# Reviewing a minibinder against a PepSY domain protein

The binder covers a surface of a PepSY domain-containing protein from Aquificota that runs from a hydrophobic N-terminal stretch, across helices bearing charged side chains, to a β-strand.

Target sequence: MLLIFLSFTVSILSAQPWYLRDCIEKVIDAKIALDIAERYTGKVYKLYLTKRKSTGECLYKIKGLKGTAIVDGFTGKLIKFYKKR

Starting binder, 77 residues: DEDDEAAARAFGENEEMAARILRQIMAKAPSLSPEERARYERLARELEREGKSHNVQLMVLMQFLVKNGAKEALQQQ

The two are predicted to dock like this:
């Protein structure tokens, strides 16, 4: 019973629980990435990590009212901004 | 990159579940020193004051725990 709750907790932070744990340790502070992205996205309502399997690249995906910003997890540079319209 | 987005988005859209997990983390984080807990709580209050969603708070606070040596609390065997 308790193991199910603990595993569930970790899984919610990532769709791929164990390899995203690597990203979460190594990337820049999420608060920094938020602050960088907010001038493009507006108010943020979602922030999550993804990992590109082919390159091992860790990315912050940051969704706000104006669109989605992709921020490089290691450098903090904006890679792309997808305007909502 | 866009292929992973749908799964992560669906996971991250459950705001109510994120709030429950945040409460469980604090209940199950016995490894934090008083100083580490104070820093965690200060960060949590800042995020709440700024109006961040629970999904955003969860991501930021979980990263804090992992980076600041509270790994045992996250594993919770």

All structures here are models, and every verdict on binding is computed from them rather than measured. Each mutant is compared with the parent, the best design up to that point. Mutations are always in the binder.

## The strand contact and the periphery

With histidine in place of Val56, in helix 3, predicted affinity falls sharply. Valine nestles against target Leu34, Val44, Tyr45 and Lys46, whereas the mutant cannot be placed reliably on the target. A bulky polar ring probably does not fit this site.

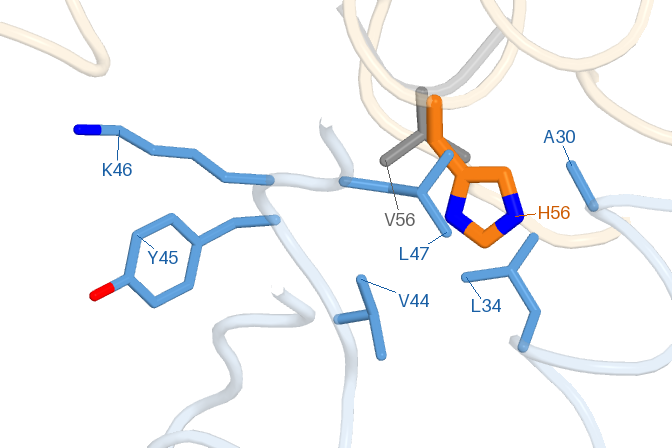
Histidine in place of Val56, overlaid on the parent's pose near target Leu34 and Val44 to Leu47, with the old side chain gray, the new one orange and target residues blue. These views use one predicted model apiece and draw its polar contacts as dashes; only those that persist from model to model count as bonds in the text.

Leucine in place of Phe11, in the N-terminal loop, leaves the ranking about level. The binder shifts, trading phenylalanine's contact with target Ile12 for leucine's with target Tyr45. One hydrophobic contact may simply compensate for the other, and the parent stays.

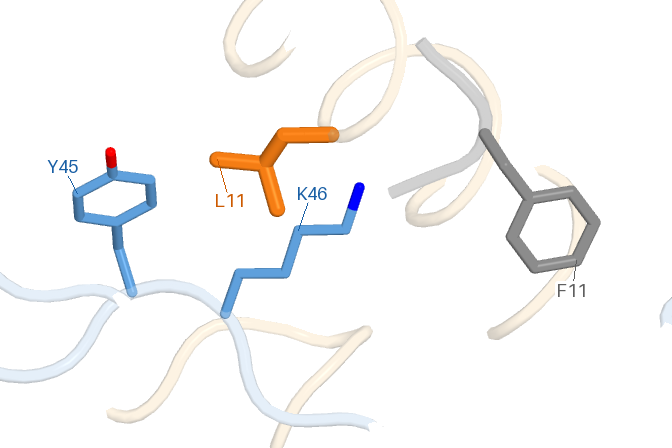
Leucine in place of Phe11 near target Tyr45 and Lys46, with the parent overlaid on the new pose.

A mutant with valine in place of Glu36, in helix 2, and leucine in place of Gln76, in the C-terminal tail, is predicted to bind better and becomes the parent. Gln76 only grazes target Leu6, and neither new side chain holds a steady contact. The pose moves and binder Glu46 loses its salt bridge to target Lys31, none of which explains the gain.

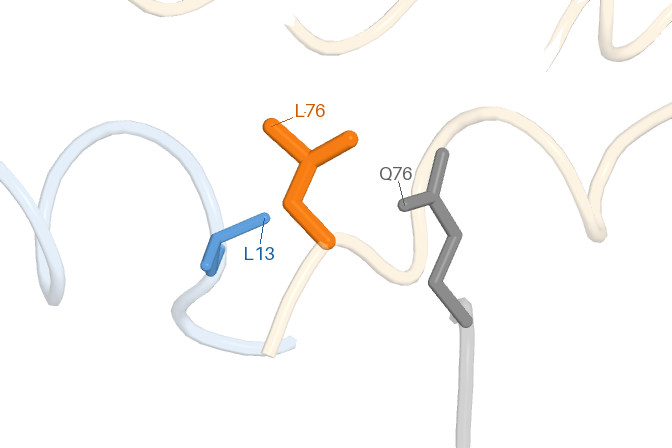
Leucine in place of Gln76 near target Leu13, with the parent overlaid on the new pose.

Valine in place of Leu43, in helix 2, is predicted to be tolerated but is not kept. Neither residue steadily touches the target, so shortening the side chain has little to disturb.

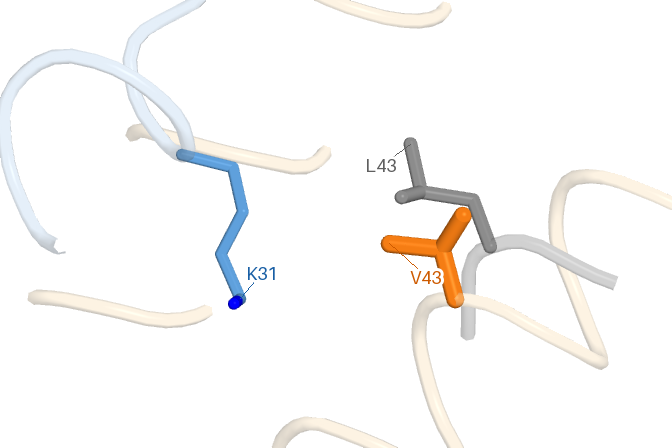
Valine in place of Leu43 near target Lys31.

The calculation favors aspartate in place of Ala7, in the N-terminal loop, and this mutation is carried forward. Neither residue has a steady partner. Binder Glu46 regains its salt bridge to target Lys31 while binder Lys71 loses one to target Glu25, so any benefit appears indirect.

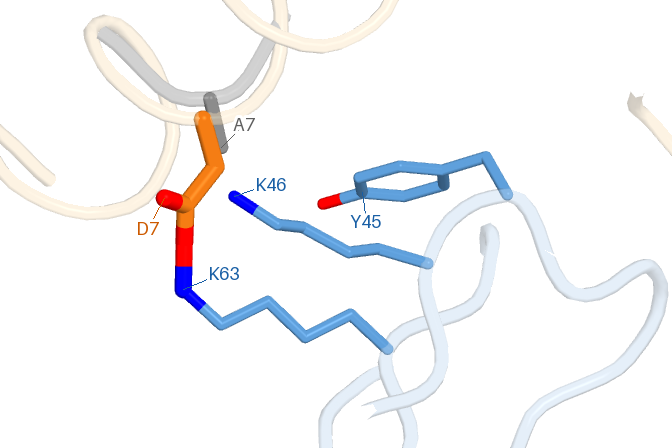
Aspartate in place of Ala7 near target Tyr45, Lys46 and Lys63, with the parent overlaid on the new pose.

## The target's helical face

Asparagine in place of Gln63, in helix 3, ranks lower. Glutamine hydrogen-bonds to the backbone of target Ile24, Ile28 and Ala30 and to target Tyr60. Asparagine retains the bonds to Ala30 and Tyr60 but loses the others, probably because its amide has less reach.

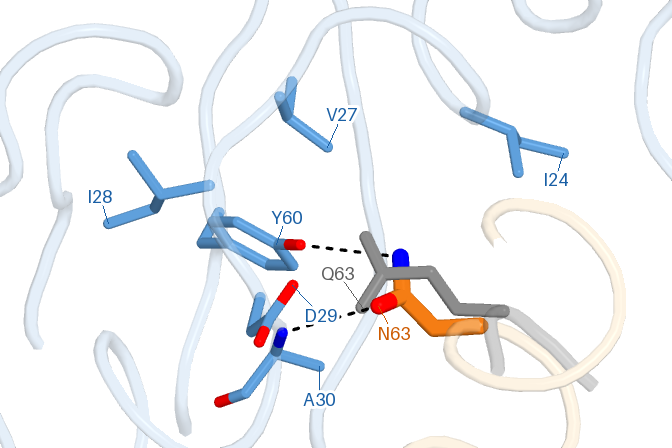
Asparagine in place of Gln63 among target Ile24, Ile28, Ala30 and Tyr60.

Predicted affinity rises with proline in place of Phe11 and tyrosine in place of Lys52, and both enter the parent. Phe11 has no steady contact by this stage, whereas proline rests against target Gln16 and Leu20. In the loop before helix 3, Lys52 touches target Leu34 and forms a salt bridge with target Glu38. Tyrosine keeps the Leu34 contact, hydrogen-bonds to Glu38 and also lies against target Lys43. Its ring and hydroxyl seem suited to this mixed patch, though either mutation could supply the gain.

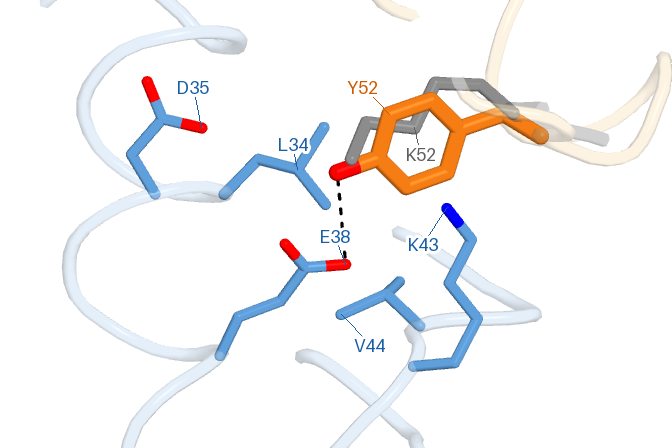
Tyrosine in place of Lys52 beside target Leu34, Glu38 and Lys43.

Combining proline in place of Ala6, in the N-terminal loop, with asparagine in place of Gln63 leaves predicted affinity about unchanged, and neither is adopted. Proline, which lacks a backbone NH, loses alanine's hydrogen bonds to target Thr50 and Lys51. Asparagine now bonds to the backbone of target Ile24 and Ala30 but misses Ile28 and Tyr60. Added packing by binder Val60, Val66 and Leu74 may offset these losses, so the cost of the shorter amide seems to depend on context.

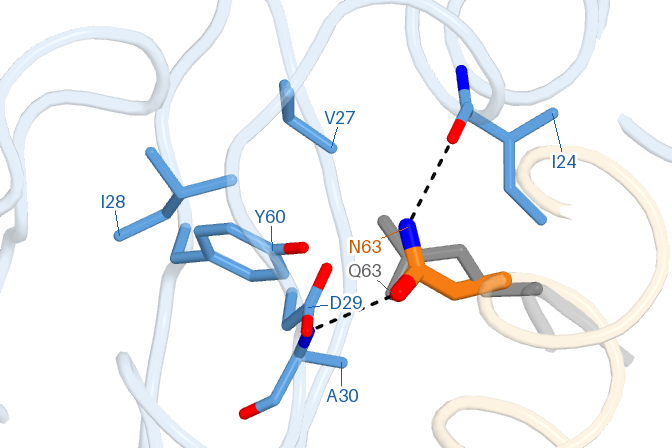
Asparagine in place of Gln63 near target Ile24, Ala30 and Tyr60.

Tyrosine in place of Asp7 together with valine in place of Tyr52 is disfavored by the calculation. Tyr7 finds target Tyr48, where aspartate only brushed target Tyr19 and Thr50. Val52, however, gives up the hydrogen bond to target Glu38 and most of the ring's packing, and binder Glu50 ends up near the like charges of target Asp35 and Glu38. Position 52 is the likelier cause, although it is not tested alone.

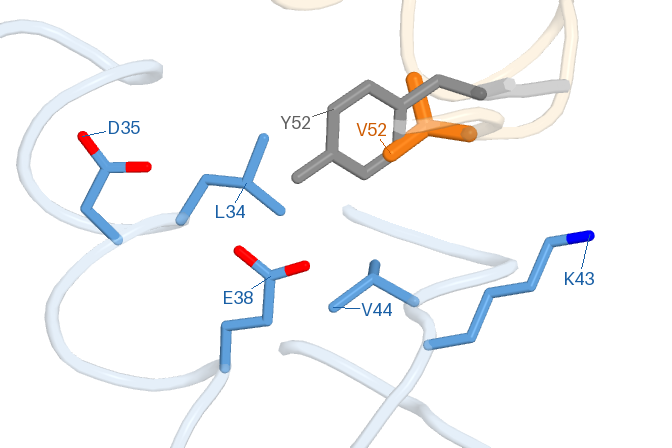
Valine in place of Tyr52 near target Leu34, Glu38 and Val44.

Arginine in place of Lys71, in helix 4, ranks about the same, leaving the parent as it is. Lysine lies against target Leu13, while arginine forms a salt bridge with target Glu25. The exchange appears roughly even.

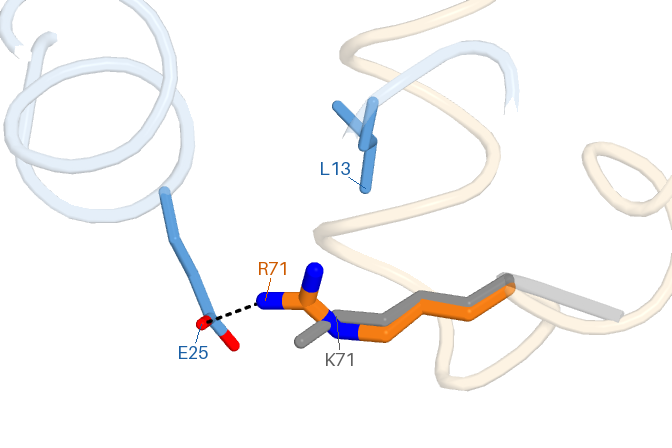
Arginine in place of Lys71 near target Leu13 and Glu25.

## The target's N-terminal stretch and the binder's ends

A mutant carrying serine in place of Asp4, in the N-terminal loop, and histidine in place of Ile21, in helix 1, is predicted to bind far worse. Asp4 forms a salt bridge with target Arg52 and hydrogen bonds with target Lys53 and Ser54, and serine keeps none of them. Histidine loses isoleucine's contact with target Ile12, only skimming target Ala15, and the pose shifts. Either loss could matter.

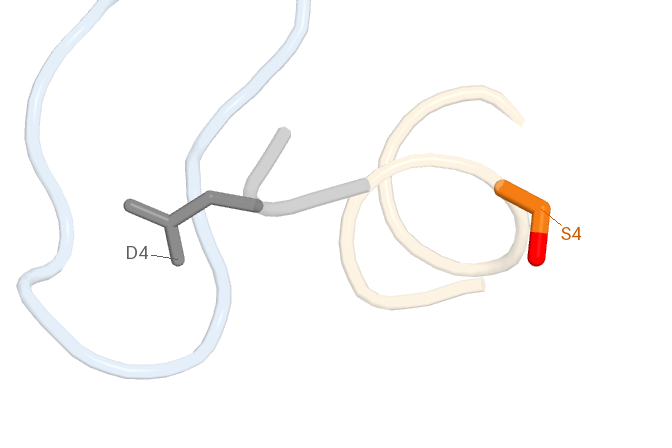
Serine in place of Asp4, with the parent overlaid on the new pose and no target residue near enough to draw.

Arginine in place of Ile21, on its own, is predicted to be highly damaging. The contact with target Ile12 disappears, the binder moves, and binder Leu74 loses its backbone hydrogen bond to that same residue. Both substitutions tried at position 21 suggest that a polar side chain suits this hydrophobic spot poorly.

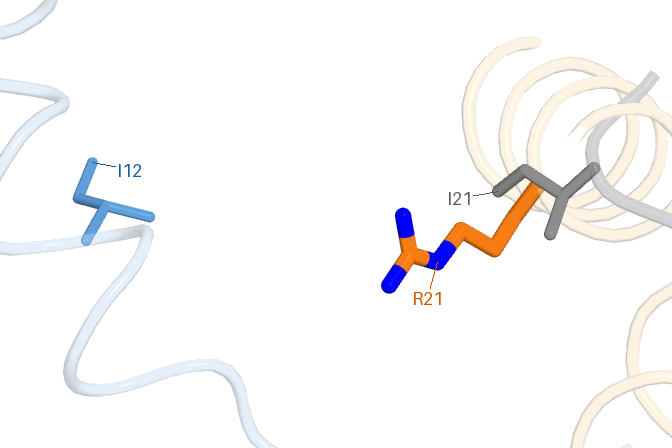
Arginine in place of Ile21 near target Ile12.

With lysine in place of Val66, in helix 3, and tryptophan in place of the C-terminal Gln77, the design ranks much lower. Valine sits against target Leu13 and Glu25, while lysine touches target Ile24 instead. Tryptophan packs against target Val10, firming up a previously faint tail contact, but the shifted pose separates binder Ile21 from target Ile12 and binder Val56 from target Leu34. A charge among hydrophobic residues is a plausible cause, though the tryptophan may share responsibility.

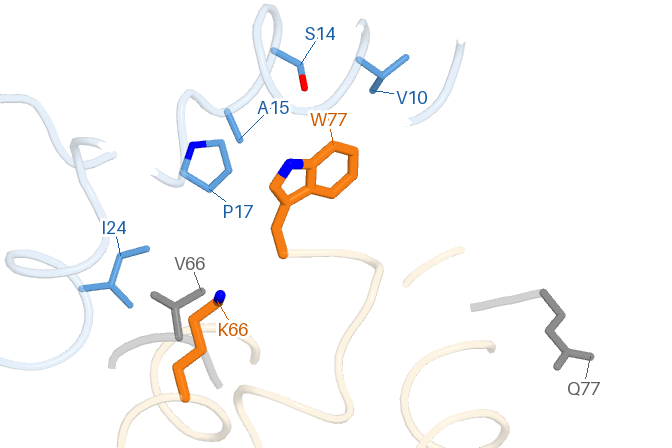
Lysine in place of Val66 and tryptophan in place of Gln77 near target Val10, Pro17 and Ile24, with the parent overlaid on the new pose.

Tyrosine in place of Arg9, in the N-terminal loop, is predicted to be advantageous and joins the parent. Arg9 offers just a backbone hydrogen bond to target Tyr19. Tyrosine lies against target Ala15, Gln16 and Pro17, hydrogen-bonds to the backbone of target Ile12, and pairs its own backbone with that of target Leu49. It probably anchors the loop, since binder Asp3, Asp4 and Ala6 also gain contacts.

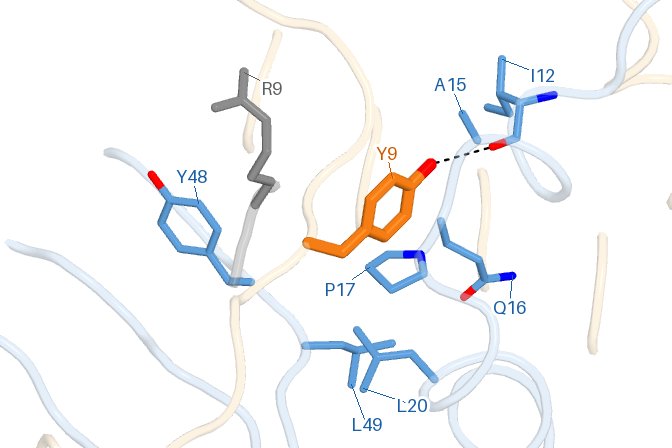
Tyrosine in place of Arg9 among target Ile12, Ala15, Gln16, Pro17 and Leu49.

Predicted affinity falls with arginine in place of Tyr9 and methionine in place of Gln24, in helix 1. Position 24 has no steady contact either way. Arginine loses all of tyrosine's interactions, and binder Glu2 and Asp3 let go of target Tyr82 and Lys53, which supports the anchoring role inferred for Tyr9.

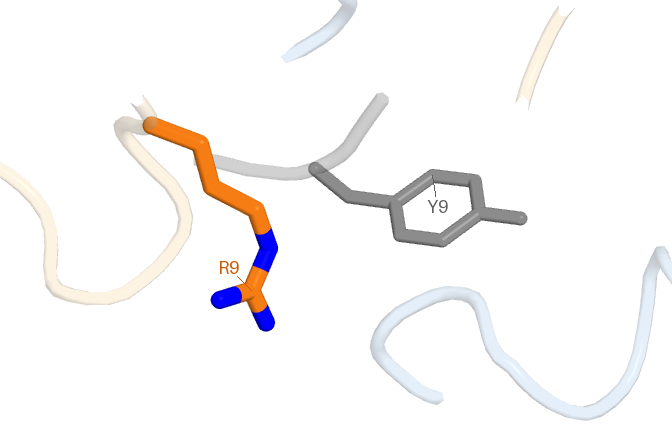
Arginine in place of Tyr9, with the parent overlaid on the new pose and no target residue near enough to draw.

Arginine in place of Glu2, at the N-terminus, with threonine in place of Val56 is neutral in the calculation and is not retained. Position 2 keeps its packing and backbone bond with target Tyr82 despite the charge reversal. Threonine still touches target Leu34 and trades valine's other packing for hydrogen bonds to the backbone of target Tyr45 and Lys46. Its valine-like shape probably lets it fit where histidine does not.

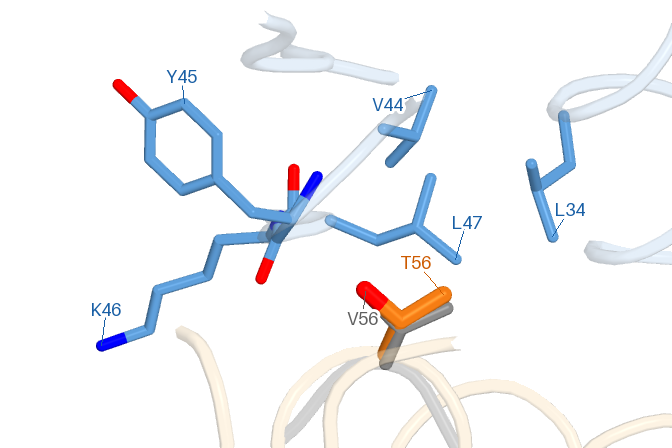
Threonine in place of Val56 beside target Leu34, Tyr45 and Lys46.

## What the target asks of a binder

The best design carries Asp7, Tyr9, Pro11, Val36, Tyr52 and Leu76, and is predicted to bind far better than the start, with a confidently modelled interface.

Its sequence: DEDDEADAYAPGENEEMAARILRQIMAKAPSLSPEVRARYERLARELEREGYSHNVQLMVLMQFLVKNGAKEALQLQ

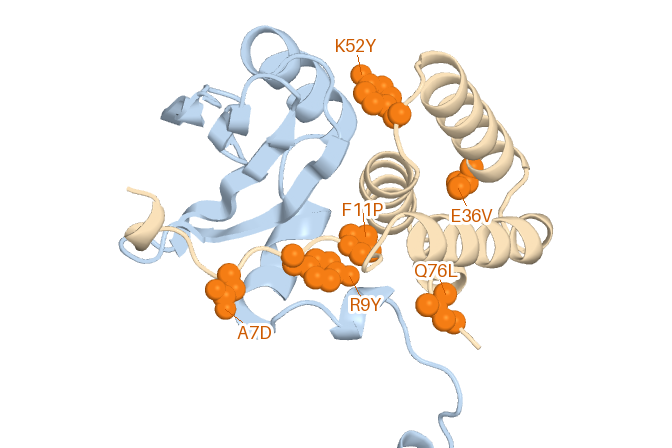
The final complex, with the target pale blue, the binder pale orange and side chains that differ from the start shown as orange spheres.

The predictions favor a small, β-branched residue at binder position 56 against target Leu34 and the neighboring strand, and hydrophobic Ile21 against target Ile12. Gln63 is the safer amide for reaching the target backbone from Ile24 to Ala30. Tyrosine is favored at position 9, where it bridges the target's N-terminal region and Leu49. With less certainty, because they change only alongside other mutations, the models support binder Tyr52 by target Glu38, Asp4 by target Arg52, and Val66 by target Leu13.

Binder positions 2, 43 and 71 appear more forgiving. The calculations argue against a bulky polar ring at 56, polar or charged side chains at 21 and probably a charge at 66, and they show that a new contact at the edge need not make up for a disturbed hydrophobic center.